Designing a minibinder against sporulation protein YabP

The target is sporulation protein YabP from Eubacteriales.

Target sequence: MGFLEKLIRKKAPNGATAKRSRAMELHGQAIKYVTERVDENDNVVGRGGSISVRNGELLLFSSDKILLRADIASLDASYLLSGDGVVLTAPNLEEEGKERRYVAYFVYYRK

Starting binder sequence: MSEATKKQGLRFARLLLQINVDEMEKFEEFLSNFSKSESEEIIDFVADEIVRLDAEEEAAKANQ

Predicted structure:
Amino acid sequence: MGFLEKLIRKKAPNGATAKRSRAMELHGQAIKYVTERVDENDNVVGRGGSISVRNGELLLFSSDKILLRADIASLDASYLLSGDGVVLTAPNLEEEGKERRYVAYFVYYRK
Amino acid sequence: MSEATKKQGLRFARLLLQINVDEMEKFEEFLSNFSKSESEEIIDFVADEIVRLDAEEEAAKANQ
């Protein structure tokens, strides 16, 4: 990560450009499976796939389709404490902005 | 910092909002023409402008 990006994250950590810089960390991440919490149950809603980040959007591909397409400025992306996945909360542009909260589990992760 | 350098900094701030790899590489090439201390000053100026542009975008959305 370049010095400019570190400085932007420090100066305005909740600004759109800082969010885009952080979202780039997920670009190319291979996904094992994706879950969605329904009531008190975690349902598997996709298997395989990957995350792509470009043009200010995050795309979560799984089960050969786009499960989530999100404007990064409106995206909350929080790593699991284990580091083996990420919680993605955003209006899903594939569904006319319906709010979605998915947990995407990584094929591999690094500490 | 010269007025010409400020103009280029403002141009880069707009191009770098999307964290585009190609534009980041061009910015690094631009910085290579300056000393370390001048480069740090330019980077701080560009970061401040990006923060300002992000705030403007946010304010514009609130007026819709």

All structures and all effects of substitutions described here are computed predictions, not measurements.

What do p.Asp44Asn and p.Asp54Tyr do to the starting binder? Predicted binding is greatly reduced. Originally, binder Asp44 forms a salt bridge with target Lys11, and binder Asp54 hydrogen-bonds to the backbone and side chain of target Thr17. With both helix 3 carboxylates gone, the binder cannot be placed reliably. The starting design remains the incumbent, the best so far and the basis for further substitutions.

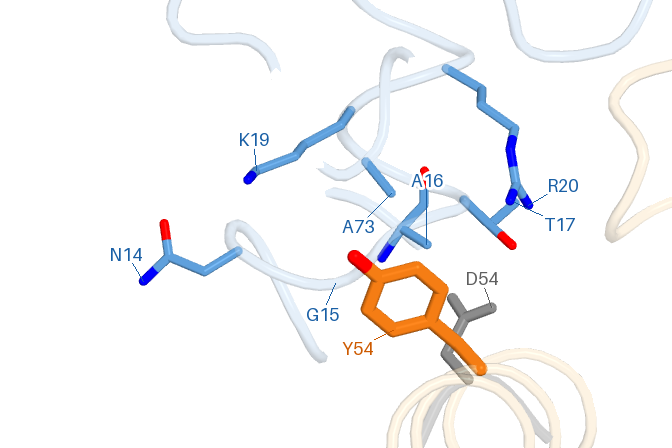
The p.Asp54Tyr substitution, overlaid on the earlier pose near target Ala16 and Thr17, with the old side chain gray, the new orange and target residues blue. These views use one predicted model apiece and draw its polar contacts as dashes; a bond that most other predictions lack is treated as absent in the text.

How does a design with p.Phe27Lys and p.Lys61Gln fare? It is far less likely to bind, by the model. Phe27, in binder helix 2, rests against target Leu4, whereas binder Lys61 only grazes target Asp71 and Ala73. Neither replacement holds a contact, and the binder shifts. Losing the hydrophobic ring is a plausible cause, though the two effects are not separated.

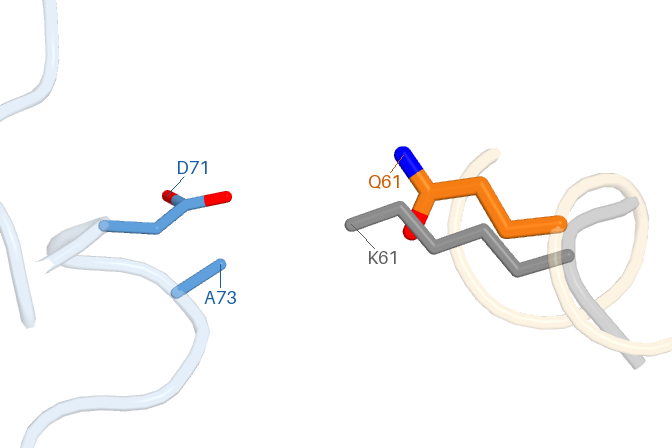
The p.Lys61Gln substitution beside target Asp71 and Ala73.

What follows from p.Asp44Lys with p.Ile50Phe? Predicted affinity is much lower. In helix 3, Phe50 meets target Ile8 and Thr17 as isoleucine does. Lys44, however, gives up the salt bridge to target Lys11, which it may repel, and binder Leu17 and Gln18 lose their hold on target Arg20.

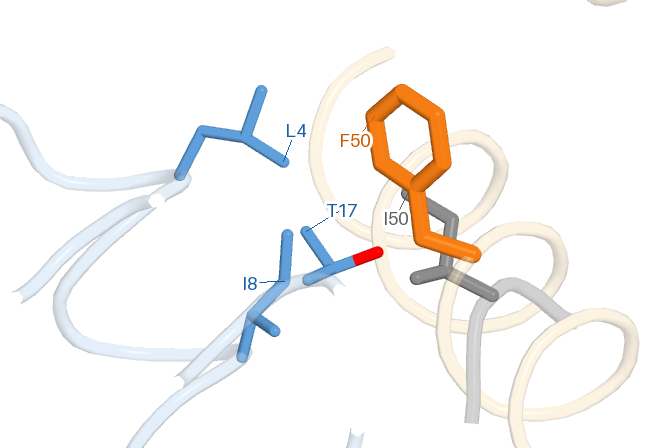
The p.Ile50Phe substitution among target Leu4, Ile8 and Thr17.

What happens with p.Gln18Asn and p.Asp54Leu? The pair is predicted to diminish binding sharply. In the incumbent, loop residue Gln18 hydrogen-bonds to the backbone of target Gly56. Asparagine has less reach, and leucine cannot reproduce aspartate's hydrogen bonds to target Thr17, but without a dependable pose these explanations are tentative.

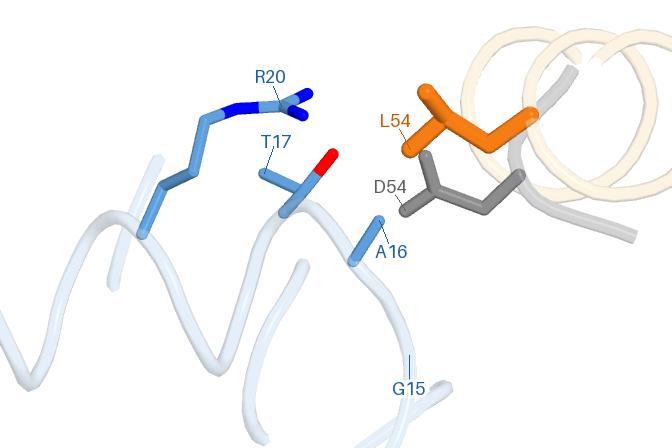
The p.Asp54Leu substitution near target Ala16, Thr17 and Arg20.

How do p.Asp54Val and p.Lys61His compare with the incumbent? Predicted binding is greatly reduced, and no trustworthy arrangement emerges. Since binder Lys61 is peripheral, suspicion falls on valine, whose side chain offers target Thr17 no hydrogen-bond partner.

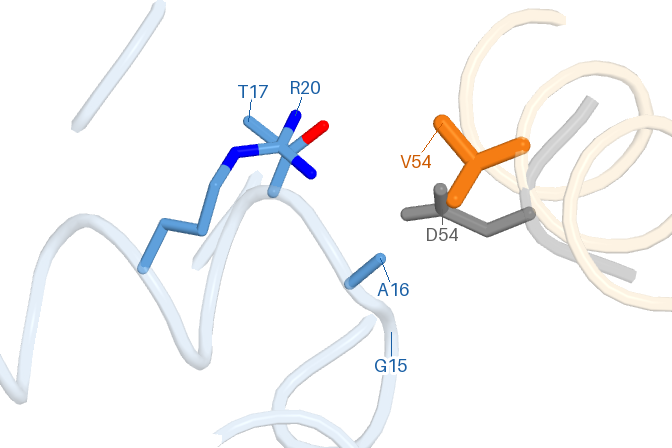
The p.Asp54Val substitution near target Gly15, Ala16 and Thr17.

What does p.Leu16Tyr do alone? By the model, the design is far less likely to bind. Leu16, in binder helix 1, only brushes target Leu4 and Thr17, yet tyrosine leaves the binder's placement uncertain. Those light contacts do not explain so large an effect.

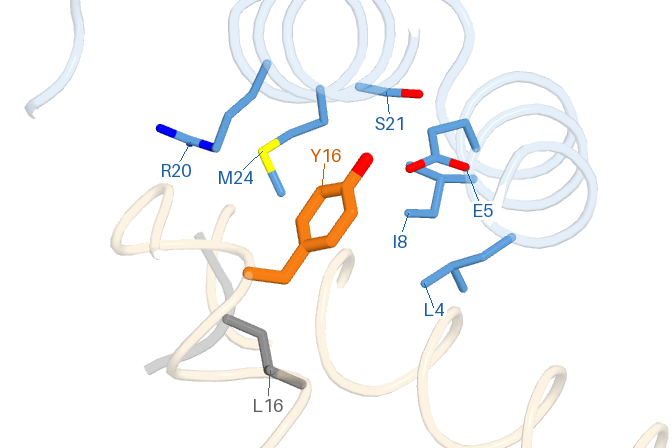
The p.Leu16Tyr substitution with target Leu4, Glu5 and Ile8.

What is the effect of p.Glu57Gln in helix 3? Predicted affinity is much lower. Glutamate lies at the edge of target Arg20, while glutamine keeps no stable contact. The binder's loop also loses contacts with target Thr17, Arg20 and Gly56. The negative charge may help position the arginine, even without a close salt bridge.

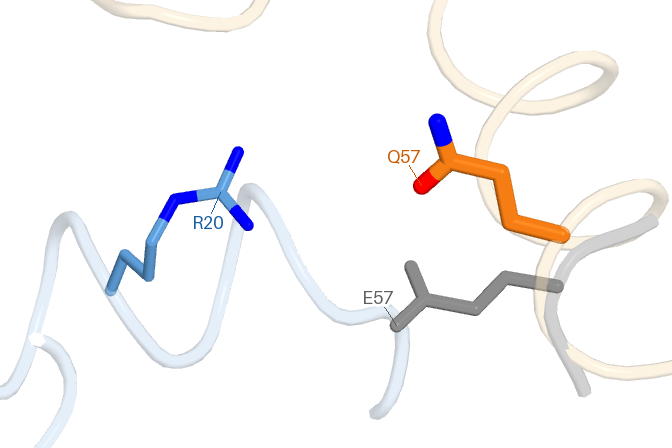
The p.Glu57Gln substitution beside target Arg20.

How does the binder respond to p.Leu16His and p.Val51Ala? Together they are predicted to diminish binding greatly. Val51, in helix 3, sits against target Lys11 and Ala12, which the smaller alanine scarcely reaches, and binder His16 merely skims target Glu5. The binder shifts and loses hydrogen bonds to target Arg20 and Gly56. Either substitution could be responsible.

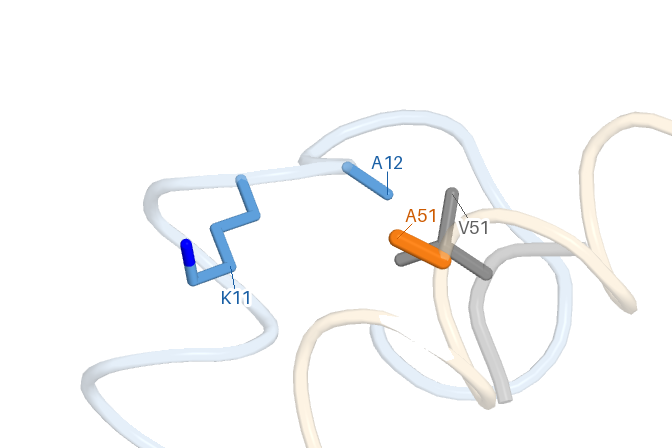
The p.Val51Ala substitution beside target Lys11 and Ala12.

What comes of p.Leu17Met with p.Gln18Met? Predicted binding is improved, and this design becomes the incumbent. Where helix 1 meets the loop, Met17 keeps the backbone hydrogen bond to target Arg20. Met18 still lies against that arginine but gives up the bond to target Gly56. Flexible methionine may suit arginine's aliphatic stem, though the contacts do not clearly explain the gain or assign it to either substitution.

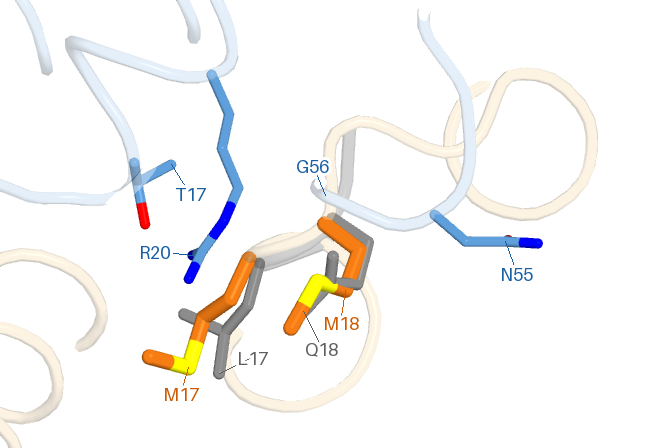
The p.Leu17Met and p.Gln18Met substitutions with target Thr17, Arg20, Asn55 and Gly56.

With both methionines carried forward, what does p.Ile43Val do? Predicted binding is essentially unchanged. Both side chains contact target Phe3 and Leu4 from helix 3, so isoleucine's extra carbon seems dispensable. The incumbent stays, with Ile43.

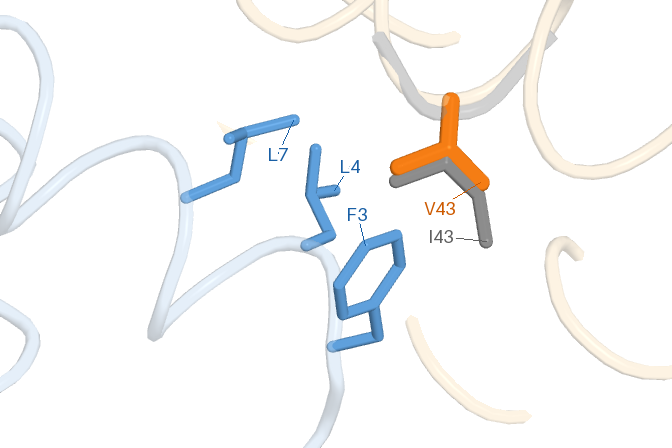
The p.Ile43Val substitution among target Phe3, Leu4 and Leu7.

How does p.Phe27Gln fare? The design is far less likely to bind, by the model. Glutamine loses the ring's contact with target Leu4, and the binder moves, bringing its Asp22 near the like-charged target Glu5. This single substitution supports the inference that position 27 needs hydrophobic packing.

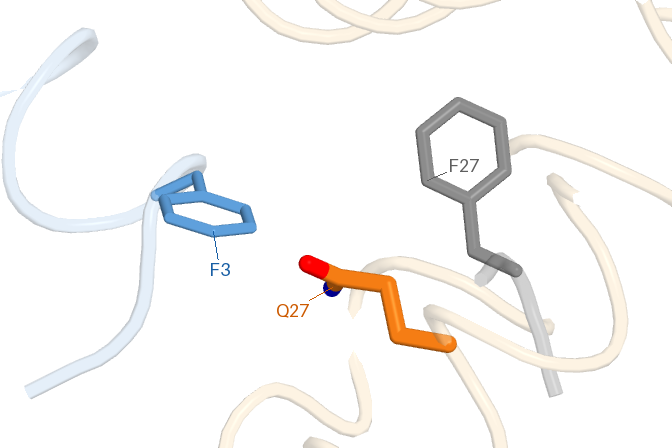
The p.Phe27Gln substitution near target Phe3, with the old binder overlaid on the new pose.

What results from p.Leu16Phe and p.Ile19Asp? Predicted affinity is lower. Binder Phe16 makes fuller contact than leucine, against target Leu4, Ile8 and Thr17. In the loop, however, Ile19 nestles among target Glu5, Thr17, Arg20, Ser21 and Met24, and aspartate holds none of them. Burying a charge there is probably costly, and the new ring may compensate only partly.

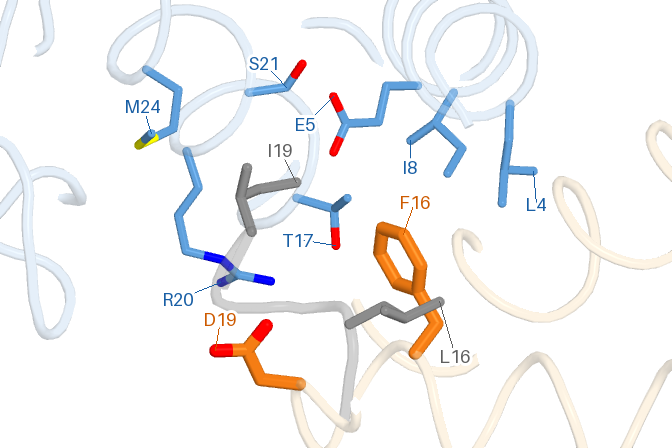
The p.Leu16Phe and p.Ile19Asp substitutions with target Leu4, Ile8, Thr17, Arg20 and Met24.

What about p.Ile19His alone? It is predicted to diminish binding greatly. Histidine trades isoleucine's broad packing for a glancing contact with target Arg20, and binder Met24 moves from target Leu4 and Glu5 to target Met1. A rigid, polar ring appears ill suited to this site.

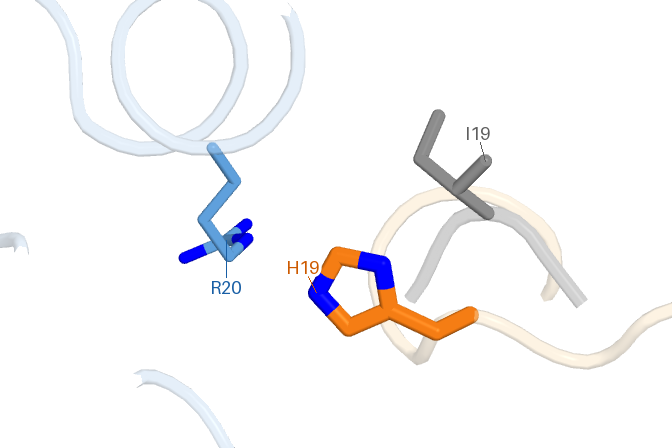
The p.Ile19His substitution near target Arg20, with the old binder overlaid on the new pose.

How does a design carrying p.Ile50Tyr and p.Asp54His compare? Its predicted affinity is much lower, and its position on the target is unresolved. Both original residues contact target Thr17, so the larger rings might crowd that region or disrupt its hydrogen bonds.

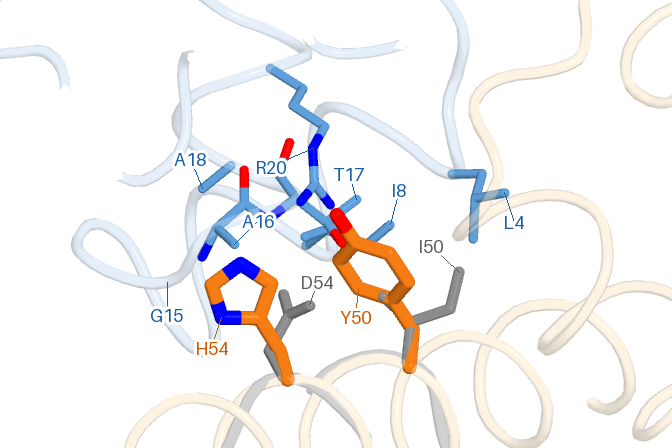
The p.Ile50Tyr and p.Asp54His substitutions, overlaid on the earlier pose near target Ile8, Ala16 and Thr17.

What do p.Phe27Ile and p.Asp54Asn do together? Predicted binding is greatly reduced, with no reliable pose. Isoleucine stays hydrophobic but may not reach target Leu4, while asparagine keeps aspartate's shape but may accept hydrogen bonds from target Thr17 less well. Their contributions cannot be told apart.

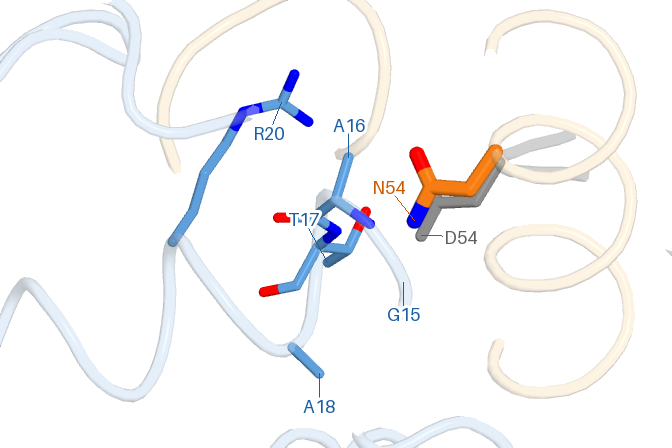
The p.Asp54Asn substitution, overlaid on the earlier pose near target Ala16 and Thr17.

What is the effect of p.Ile19Met? It is predicted to boost binding, and the design becomes the incumbent. Met19 retains contact with target Thr17, Arg20 and Ser21, though not Glu5 or Met24, and binder Val46 leaves target Leu4. Meanwhile, binder Asn20 gains packing against target Arg54 and hydrogen bonds to target Asn55. An unbranched hydrophobic side chain may let the loop settle toward these partners.

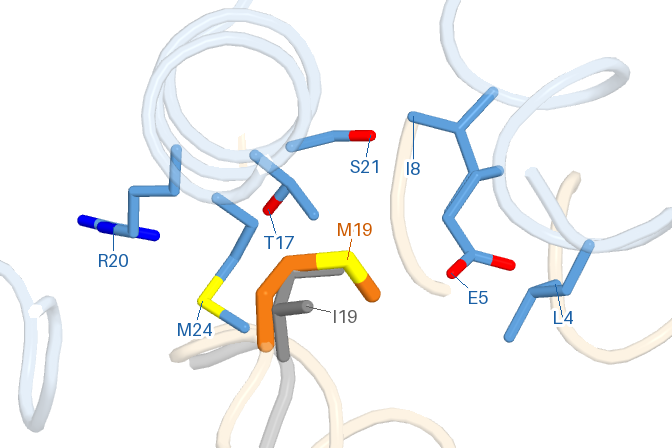
The p.Ile19Met substitution among target Thr17, Arg20, Ser21 and Met24.

The best design overall combines p.Leu17Met, p.Gln18Met and p.Ile19Met. By the model, it is far more likely to bind than the starting binder, and its interface is predicted with confidence.

Final binder sequence: MSEATKKQGLRFARLLMMMNVDEMEKFEEFLSNFSKSESEEIIDFVADEIVRLDAEEEAAKANQ

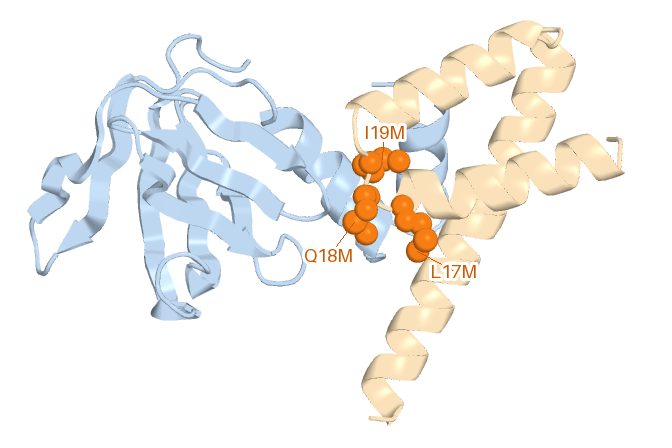
The whole final complex, with the target pale blue, the binder pale orange and side chains that differ from the start as orange spheres.

The predictions favor a binder that covers target Phe3, Leu4, Leu7 and Ile8 with hydrophobic side chains, here binder Met24, Phe27, Ala47, Ile50 and isoleucine or valine at 43, with Val51 against target Ala12. They favor methionines at binder positions 17 to 19 around target Arg20, with binder Asn20 and Asp22 engaging target Asn55 and Arg54. Acidic residues complete the interface: binder Asp44 and Asp48 pair with target Lys11, and binder Asp54 hydrogen-bonds to target Thr17. Every design replacing Asp54 fares far worse, although each also carries another substitution. On the binder, the predictions argue against polar or charged replacements at 19 and 27, tyrosine at 16, and exchanging Glu57 for neutral glutamine.